# A nanobody against a bacterial CENP-V/GFA domain-containing protein

Target sequence: MVASISGSIQGDECIESYFFCQHCGVYTVEVYWDMFSGDEKASVHGPVSKAEGDAQVELIGQCSRPWDKKCRCPAHLSYFGESLD

Starting nanobody: QVQLVESGGGLVQAGGSLRLSCTASGRTRGVNVMAWFRQAPGKERDRVSAIRLGGGSTWYHDSVKGRFTISRDNAKNTVYLQMNSLKPEDTAVYYCAANRAFVLDPDDEYDYWGQGTQVTVSS

Here is the predicted structure of the unmutated complex.
Amino acid sequence: MVASISGSIQGDECIESYFFCQHCGVYTVEVYWDMFSGDEKASVHGPVSKAEGDAQVELIGQCSRPWDKKCRCPAHLSYFGESLD
Amino acid sequence: QVQLVESGGGLVQAGGSLRLSCTASGRTRGVNVMAWFRQAPGKERDRVSAIRLGGGSTWYHDSVKGRFTISRDNAKNTVYLQMNSLKPEDTAVYYCAANRAFVLDPDDEYDYWGQGTQVTVSS
Repeated sequence: MVASISGSIQGDECIESYFFCQHCGVYTVEVYWDMFSGDEKASVHGPVSKAEGDAQVELIGQCSRPWDKKCRCPAHLSYFGESLD
Repeated sequence: QVQLVESGGGLVQAGGSLRLSCTASGRTRGVNVMAWFRQAPGKERDRVSAIRLGGGSTWYHDSVKGRFTISRDNAKNTVYLQMNSLKPEDTAVYYCAANRAFVLDPDDEYDYWGQGTQVTVSS
């Protein structure tokens, strides 16, 4: 795992975790939702291009508390946009 | 849920331009990536372009790169596809789609779909 970021979206927690495949030259992203209802969902997304993945990893790296779903730093706001609680 | 409504399709001569719009309504705070797909008669549906609504990262299929531009107006819950230098092979029904995840993934299943708008490029 190269980077991970957590955000609160309408009361649900979203965790997006970036994994780089050196052999493939691309990312996979694990998306985890912990729903306010109590339901949990996990999914794997990819391939994500190296260029897009590198940009998001760099953005996440600008946050001192990427694990904090309540963080509203510029990196969190840029990553999650207007969806962020 | 979320409703997506496309507009801006039509008939245009090769070399011309069109601008598609897709407006999202309903519970739009669950919409984080929006995309354009197209499907020509007898062909599979292909992803054309996508944009992250947070941060504005974009993705383009190689066949449209340099000719098409995706953009957003978050205040209007709208994304646009500016299509320049159109070719007959761009003829298709264009669909707007939206995803809950924040990831630009060309193979993703999208959660919400519009009804489609026809684009026809004559030679």

The starting design sat mainly on its CDR3 loop. Its F102 nestled among the target's I9, C14, W33, Y79 and F80, while its V103, D105 and D108 gathered around target H45. From CDR1 and CDR2, N32 and R52 hydrogen-bonded to target S83 and the Y79 backbone, respectively. Numbering is sequential along each chain, not an antibody scheme.

All structures and binding effects here were computed, and would need experiments to confirm them. Each round changed the best design so far, called the reference.

## The target's helices and strands

Round 1 tried G55S in CDR2. The bottom line was improved predicted binding, so it was kept. Glycine had grazed target S78, and serine made no lasting contact, although binder V103 gained a backbone hydrogen bond to target E16. Any benefit was probably indirect.

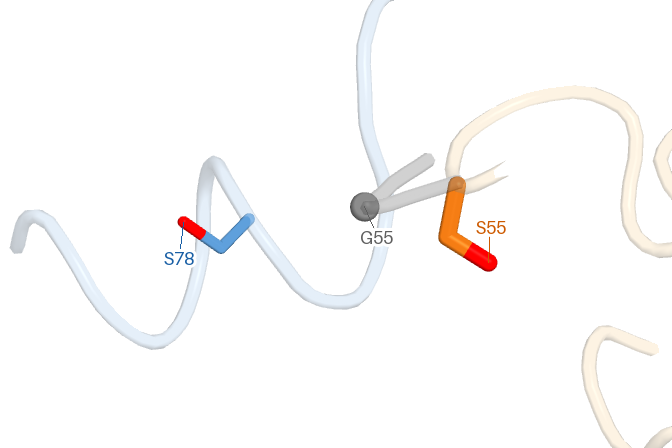
G55S beside target S78, with the old side chain gray, the new one orange and target residues blue. Only one of the repeated predictions is pictured each time, with dashes for its possible hydrogen bonds; the description keeps to bonds found in a majority of the models.

In round 2, benchmarked against the reference, the CDR3 variant D105Y ranked far higher for predicted binding and replaced it. Aspartate had hydrogen-bonded to target H45 and the G46 backbone. Tyrosine instead lay against target V48, E52 and Q56, hydrogen-bonding to Q56 and the E52 backbone. A large, uncharged ring plausibly suited this acidic helix.

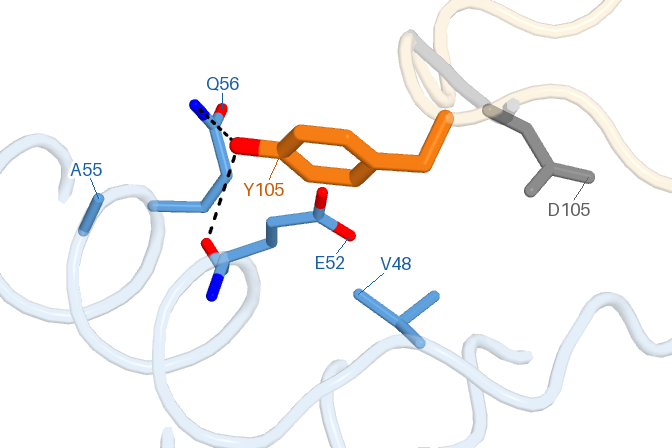
D105Y with target V48, E52, A55 and Q56, the old binder overlaid on the new pose.

Applied together in round 3, N99H and A101D in CDR3 favored binding in the model, and both were carried forward. Histidine rested on target H45, which asparagine had only brushed. Aspartate kept alanine's contact with target V31 and added hydrogen bonds to W33, S43 and H45, perhaps outweighing repulsion from nearby E16. Neither change could be credited separately.

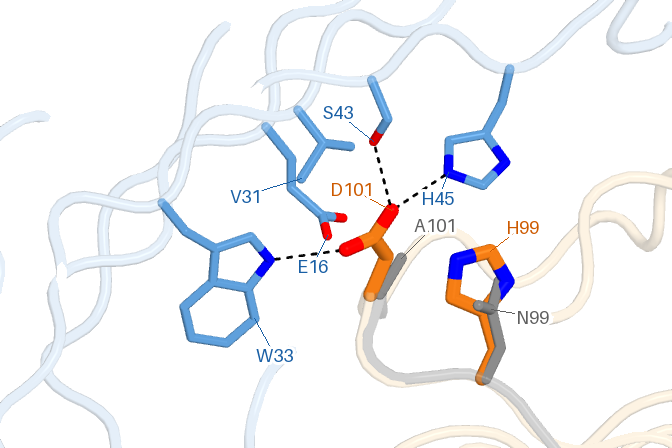
A101D and N99H with target E16, V31, W33, S43 and H45.

## CDR2 and the neighboring loops

With R52Q in round 4, the modelled complex seemed far more loosely bound, and the reference stood. Arginine had hydrogen-bonded to target Q56 and leaned on Y79. The shorter glutamine bonded only to the Y79 backbone, and binder S55 lost the hold it had developed on target S78. Those losses may have mattered in this version of the binder.

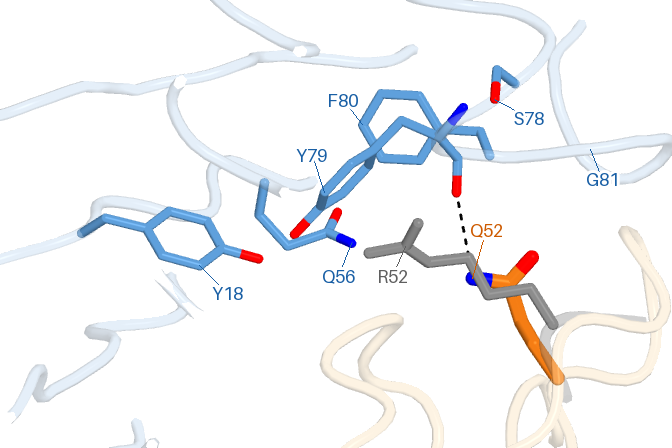
R52Q with target Y18, Q56, S78 and Y79.

The verdict on round 5, G30I in CDR1, was essentially unaffected predicted binding, so glycine stayed. Neither residue touched the target consistently, leaving the added hydrophobic bulk no obvious partner.

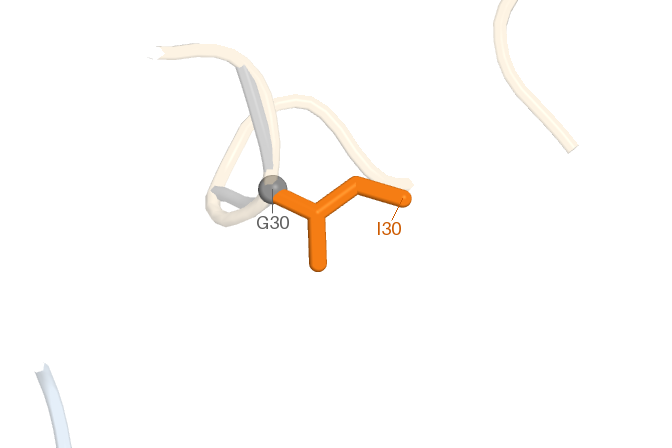
G30I, with no target residue close enough to draw.

Round 6 paired S55D with D107G, and the variant ranked far below the reference for predicted binding. Aspartate at 55 still touched target S78 but lost serine's hydrogen bond to its backbone, as expected of a side chain that cannot donate one. Glycine at 107 gave up a hydrogen bond and close packing with target H45. Either loss could have been responsible, and both changes were dropped.

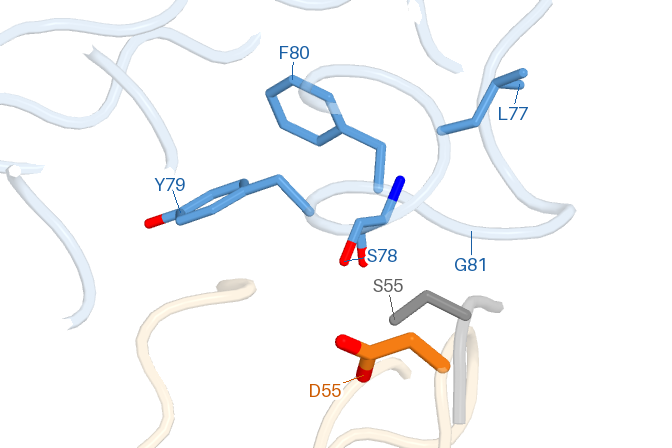
S55D with target L77, S78, Y79, F80 and G81.

In round 7, R52K strongly disfavored computed binding and was discarded. Like glutamine, lysine bonded to the target's Y79 backbone instead of Q56, and binder S55 again came away from target S78. Positive charge alone apparently could not replace arginine's broad, flat guanidinium group.

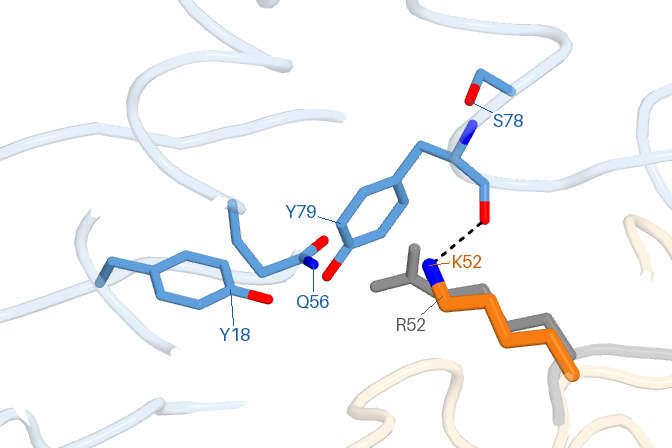
R52K with target Y18, Q56, S78 and Y79.

## The center of CDR3 and its flanks

With D101A and V103A in round 8, the predicted complex seemed more loosely bound, so neither was kept. Position 101 lost its hydrogen bonds to target W33, S43 and H45, retaining only V31 packing. Position 103 still met target V29 and E16 but no longer H45. Relieving the like-charge pairing with E16 apparently did not compensate.

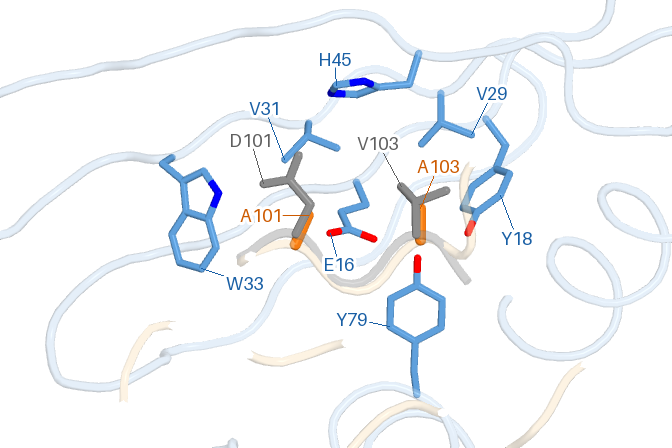
D101A and V103A with target E16, V29, V31, W33 and H45.

Round 9, N32Q with F102I, came down to far poorer predicted binding and was set aside. Asparagine had hydrogen-bonded to target S83, and phenylalanine had filled the hydrophobic patch around target W33 and F80. The variant could not be placed reliably, so its contacts were unknown. Losing the ring was a plausible cause, but was not tested alone.

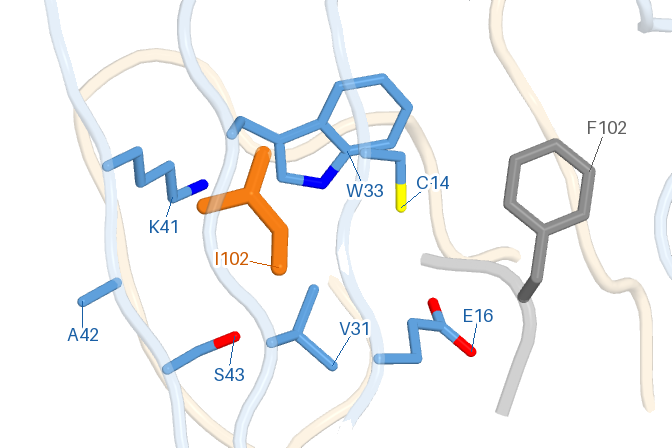
F102I with target C14, E16, V31 and W33, the variant overlaid on the earlier design's pose.

Measured against the reference in the model, round 10's R52G and Y105F variant ranked far lower for binding and was rejected. It removed the arginine that met target Q56 and Y79, and the hydroxyl of the tyrosine beside target V48, S49 and E52. No dependable binding arrangement emerged, so the blame could not be divided.

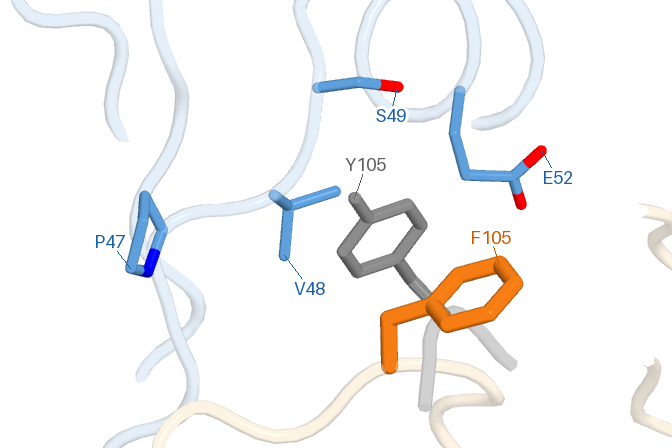
Y105F with target P47, V48, S49 and E52, the variant overlaid on the earlier design's pose.

Applied in round 11, R52Q with P106A favored predicted binding, and this pair became the reference. Glutamine behaved as in round 4, bonding to the target's Y79 backbone while binder S55 lost its hold on target S78. However, alanine at 106 settled against target H45, where proline had made no stable contact, and so did binder D108. Only P106A distinguished the two rounds, so it accounted for the reversal, perhaps by freeing the CDR3 backbone from proline's ring.

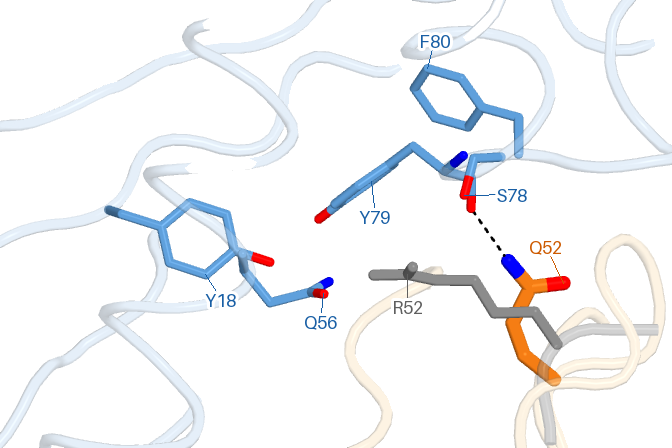
R52Q with target Y18, Q56, S78, Y79 and F80.

## The rim of the interface

With G54D in round 12, the modelled complex seemed much more loosely bound, and glycine was retained. It had formed a backbone-to-backbone hydrogen bond with target E82. Aspartate traded that for packing along target G81 to S83 and hydrogen bonds to S83, but put its charge beside E82. Repulsion or lost backbone freedom probably outweighed the new contacts.

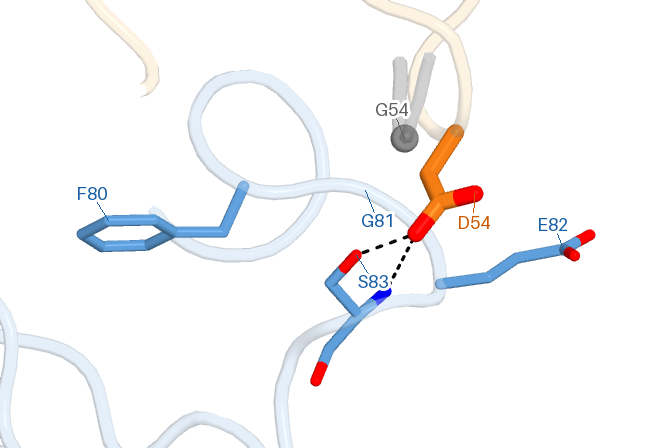
G54D with target F80, G81, E82 and S83.

The upshot of round 13, the reversion Y105D, was far poorer predicted binding, so tyrosine stayed. Aspartate hydrogen-bonded to target S49 and still touched E52, but lost the ring's contact with Q56. Binder W59 also lost its hydrogen bond to target E52. As round 2 had suggested, a small acid seemed ill suited here.

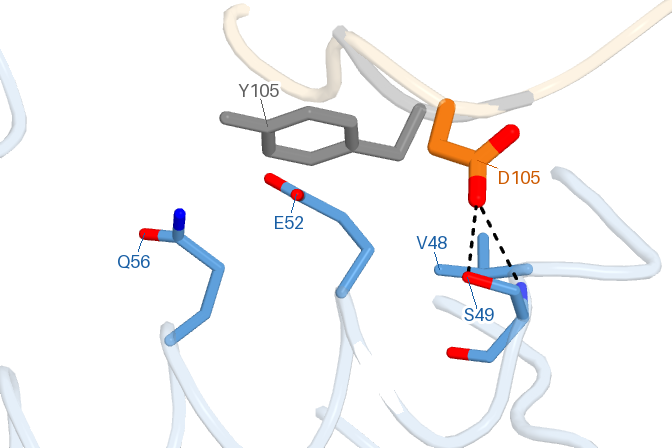
Y105D with target V48, S49, E52 and Q56.

Round 14 combined S55D and A106V, and the variant ranked well below the reference for computed binding. Position 55 only skimmed the target before and after. Valine lost alanine's contact with target H45, as did binder H99 and D108. A branched side chain may have displaced the loop, although S55D had also featured in round 6's decline. Neither change was kept.

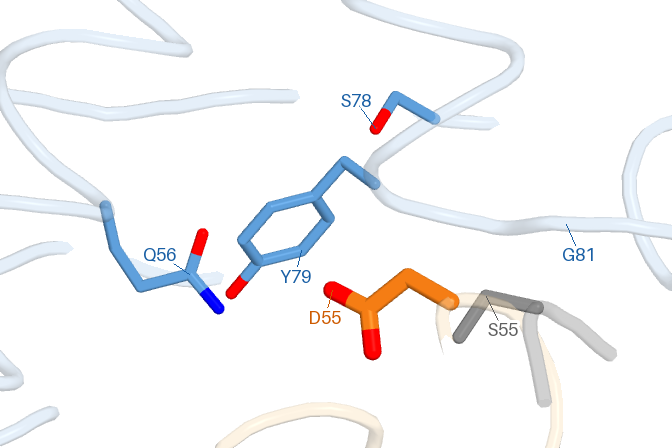
S55D with target Q56, S78, Y79 and G81.

## The strand face and the E52 helix

In round 15, D101W with F102I strongly disfavored predicted binding and was not adopted. The pair replaced both the aspartate bonded to target W33, S43 and H45 and the ring seated against I9, C14 and F80. As in the other F102I variant, the model found no convincing placement. Crowding by tryptophan could also have contributed.

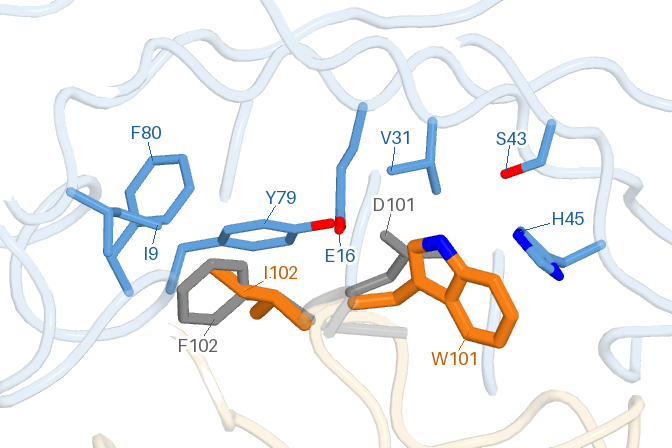
F102I and D101W with target I9, E16, V31, S43, H45 and F80.

With Y105E in round 16, the computed complex seemed far more loosely bound, leaving the reference unchanged. Glutamate touched target V48 and hydrogen-bonded to S49, but lost tyrosine's contact with Q56 and brought negative charge close to E52. Extra length evidently did not rescue an acid here.

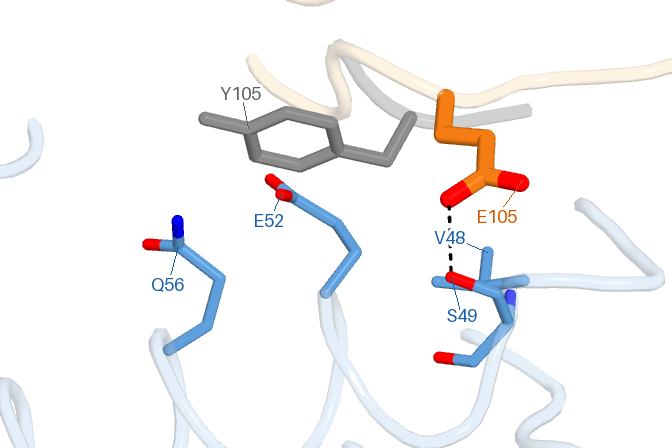
Y105E with target V48, S49, E52 and Q56.

For round 17, D101I with E109Y, the bottom line was much poorer predicted binding, and both were dropped. Isoleucine kept the packing against target V31 and H45 but could not make aspartate's hydrogen bonds. Position 109 touched target H45 either way, while binder H99 and V103 lost it. The missing polar network was the likelier cause, though the pairing left that unproven.

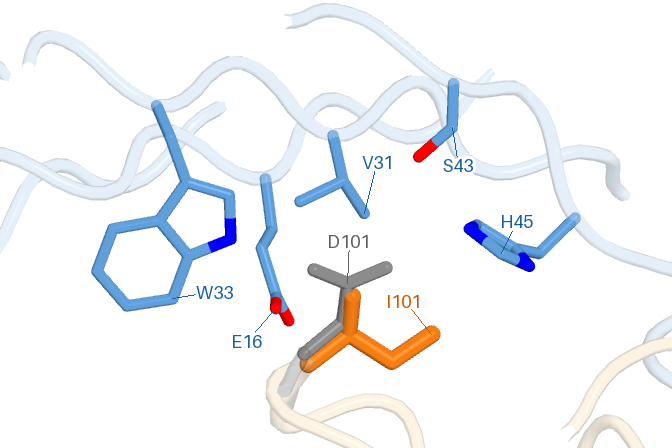
D101I with target E16, V31, W33, S43 and H45.

Benchmarked against the reference in round 18, Y105F ranked lower for predicted binding and was not kept. Both rings lay against target E52 and Q56, so local contacts did not explain the difference. The penalty was milder than for either acid, suggesting that the ring supplied much of the benefit and the hydroxyl added to it.

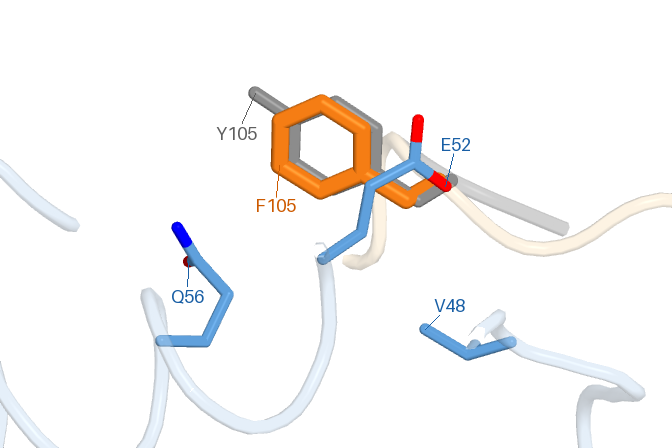
Y105F with target V48, E52 and Q56.

## What this target wants

The best design came from round 11 and carried R52Q, G55S, N99H, A101D, D105Y and P106A. Its predicted binding was far better than the start's, with a confidently modelled interface.

Final nanobody: QVQLVESGGGLVQAGGSLRLSCTASGRTRGVNVMAWFRQAPGKERDRVSAIQLGSGSTWYHDSVKGRFTISRDNAKNTVYLQMNSLKPEDTAVYYCAAHRDFVLYADDEYDYWGQGTQVTVSS

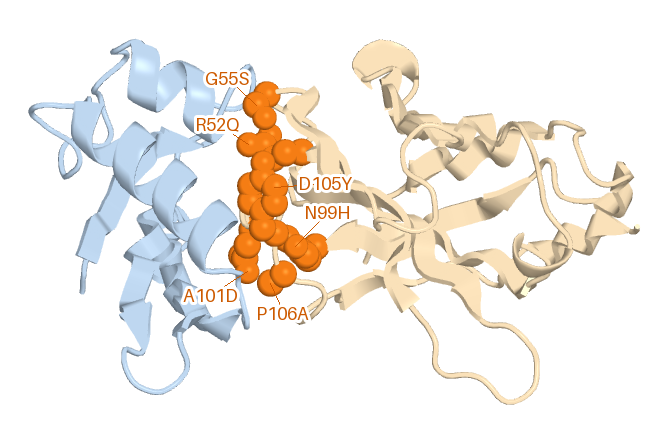
The final complex, with the target pale blue, the binder pale orange and side chains differing from the start as orange spheres.

The predictions favored an interface carried by CDR3: phenylalanine at 102 in the target's hydrophobic patch, aspartate at 101 accepting hydrogen bonds from target W33, S43 and H45, and tyrosine at 105 against target E52 and Q56. Evidence for 101 and 102 came only from paired changes. Binder H99, V103, D108 and E109 surrounded target H45, where a small alanine at 106 was favored.

In CDR2, the predictions favored glycine at 54 and serine at 55. At 52, arginine was preferred while P106 remained, and glutamine was accepted alongside A106. They argued against acids at 54 and 105, near the target's own glutamates, and more tentatively against aspartate at 55, valine at 106, nonpolar residues at 101 and isoleucine at 102.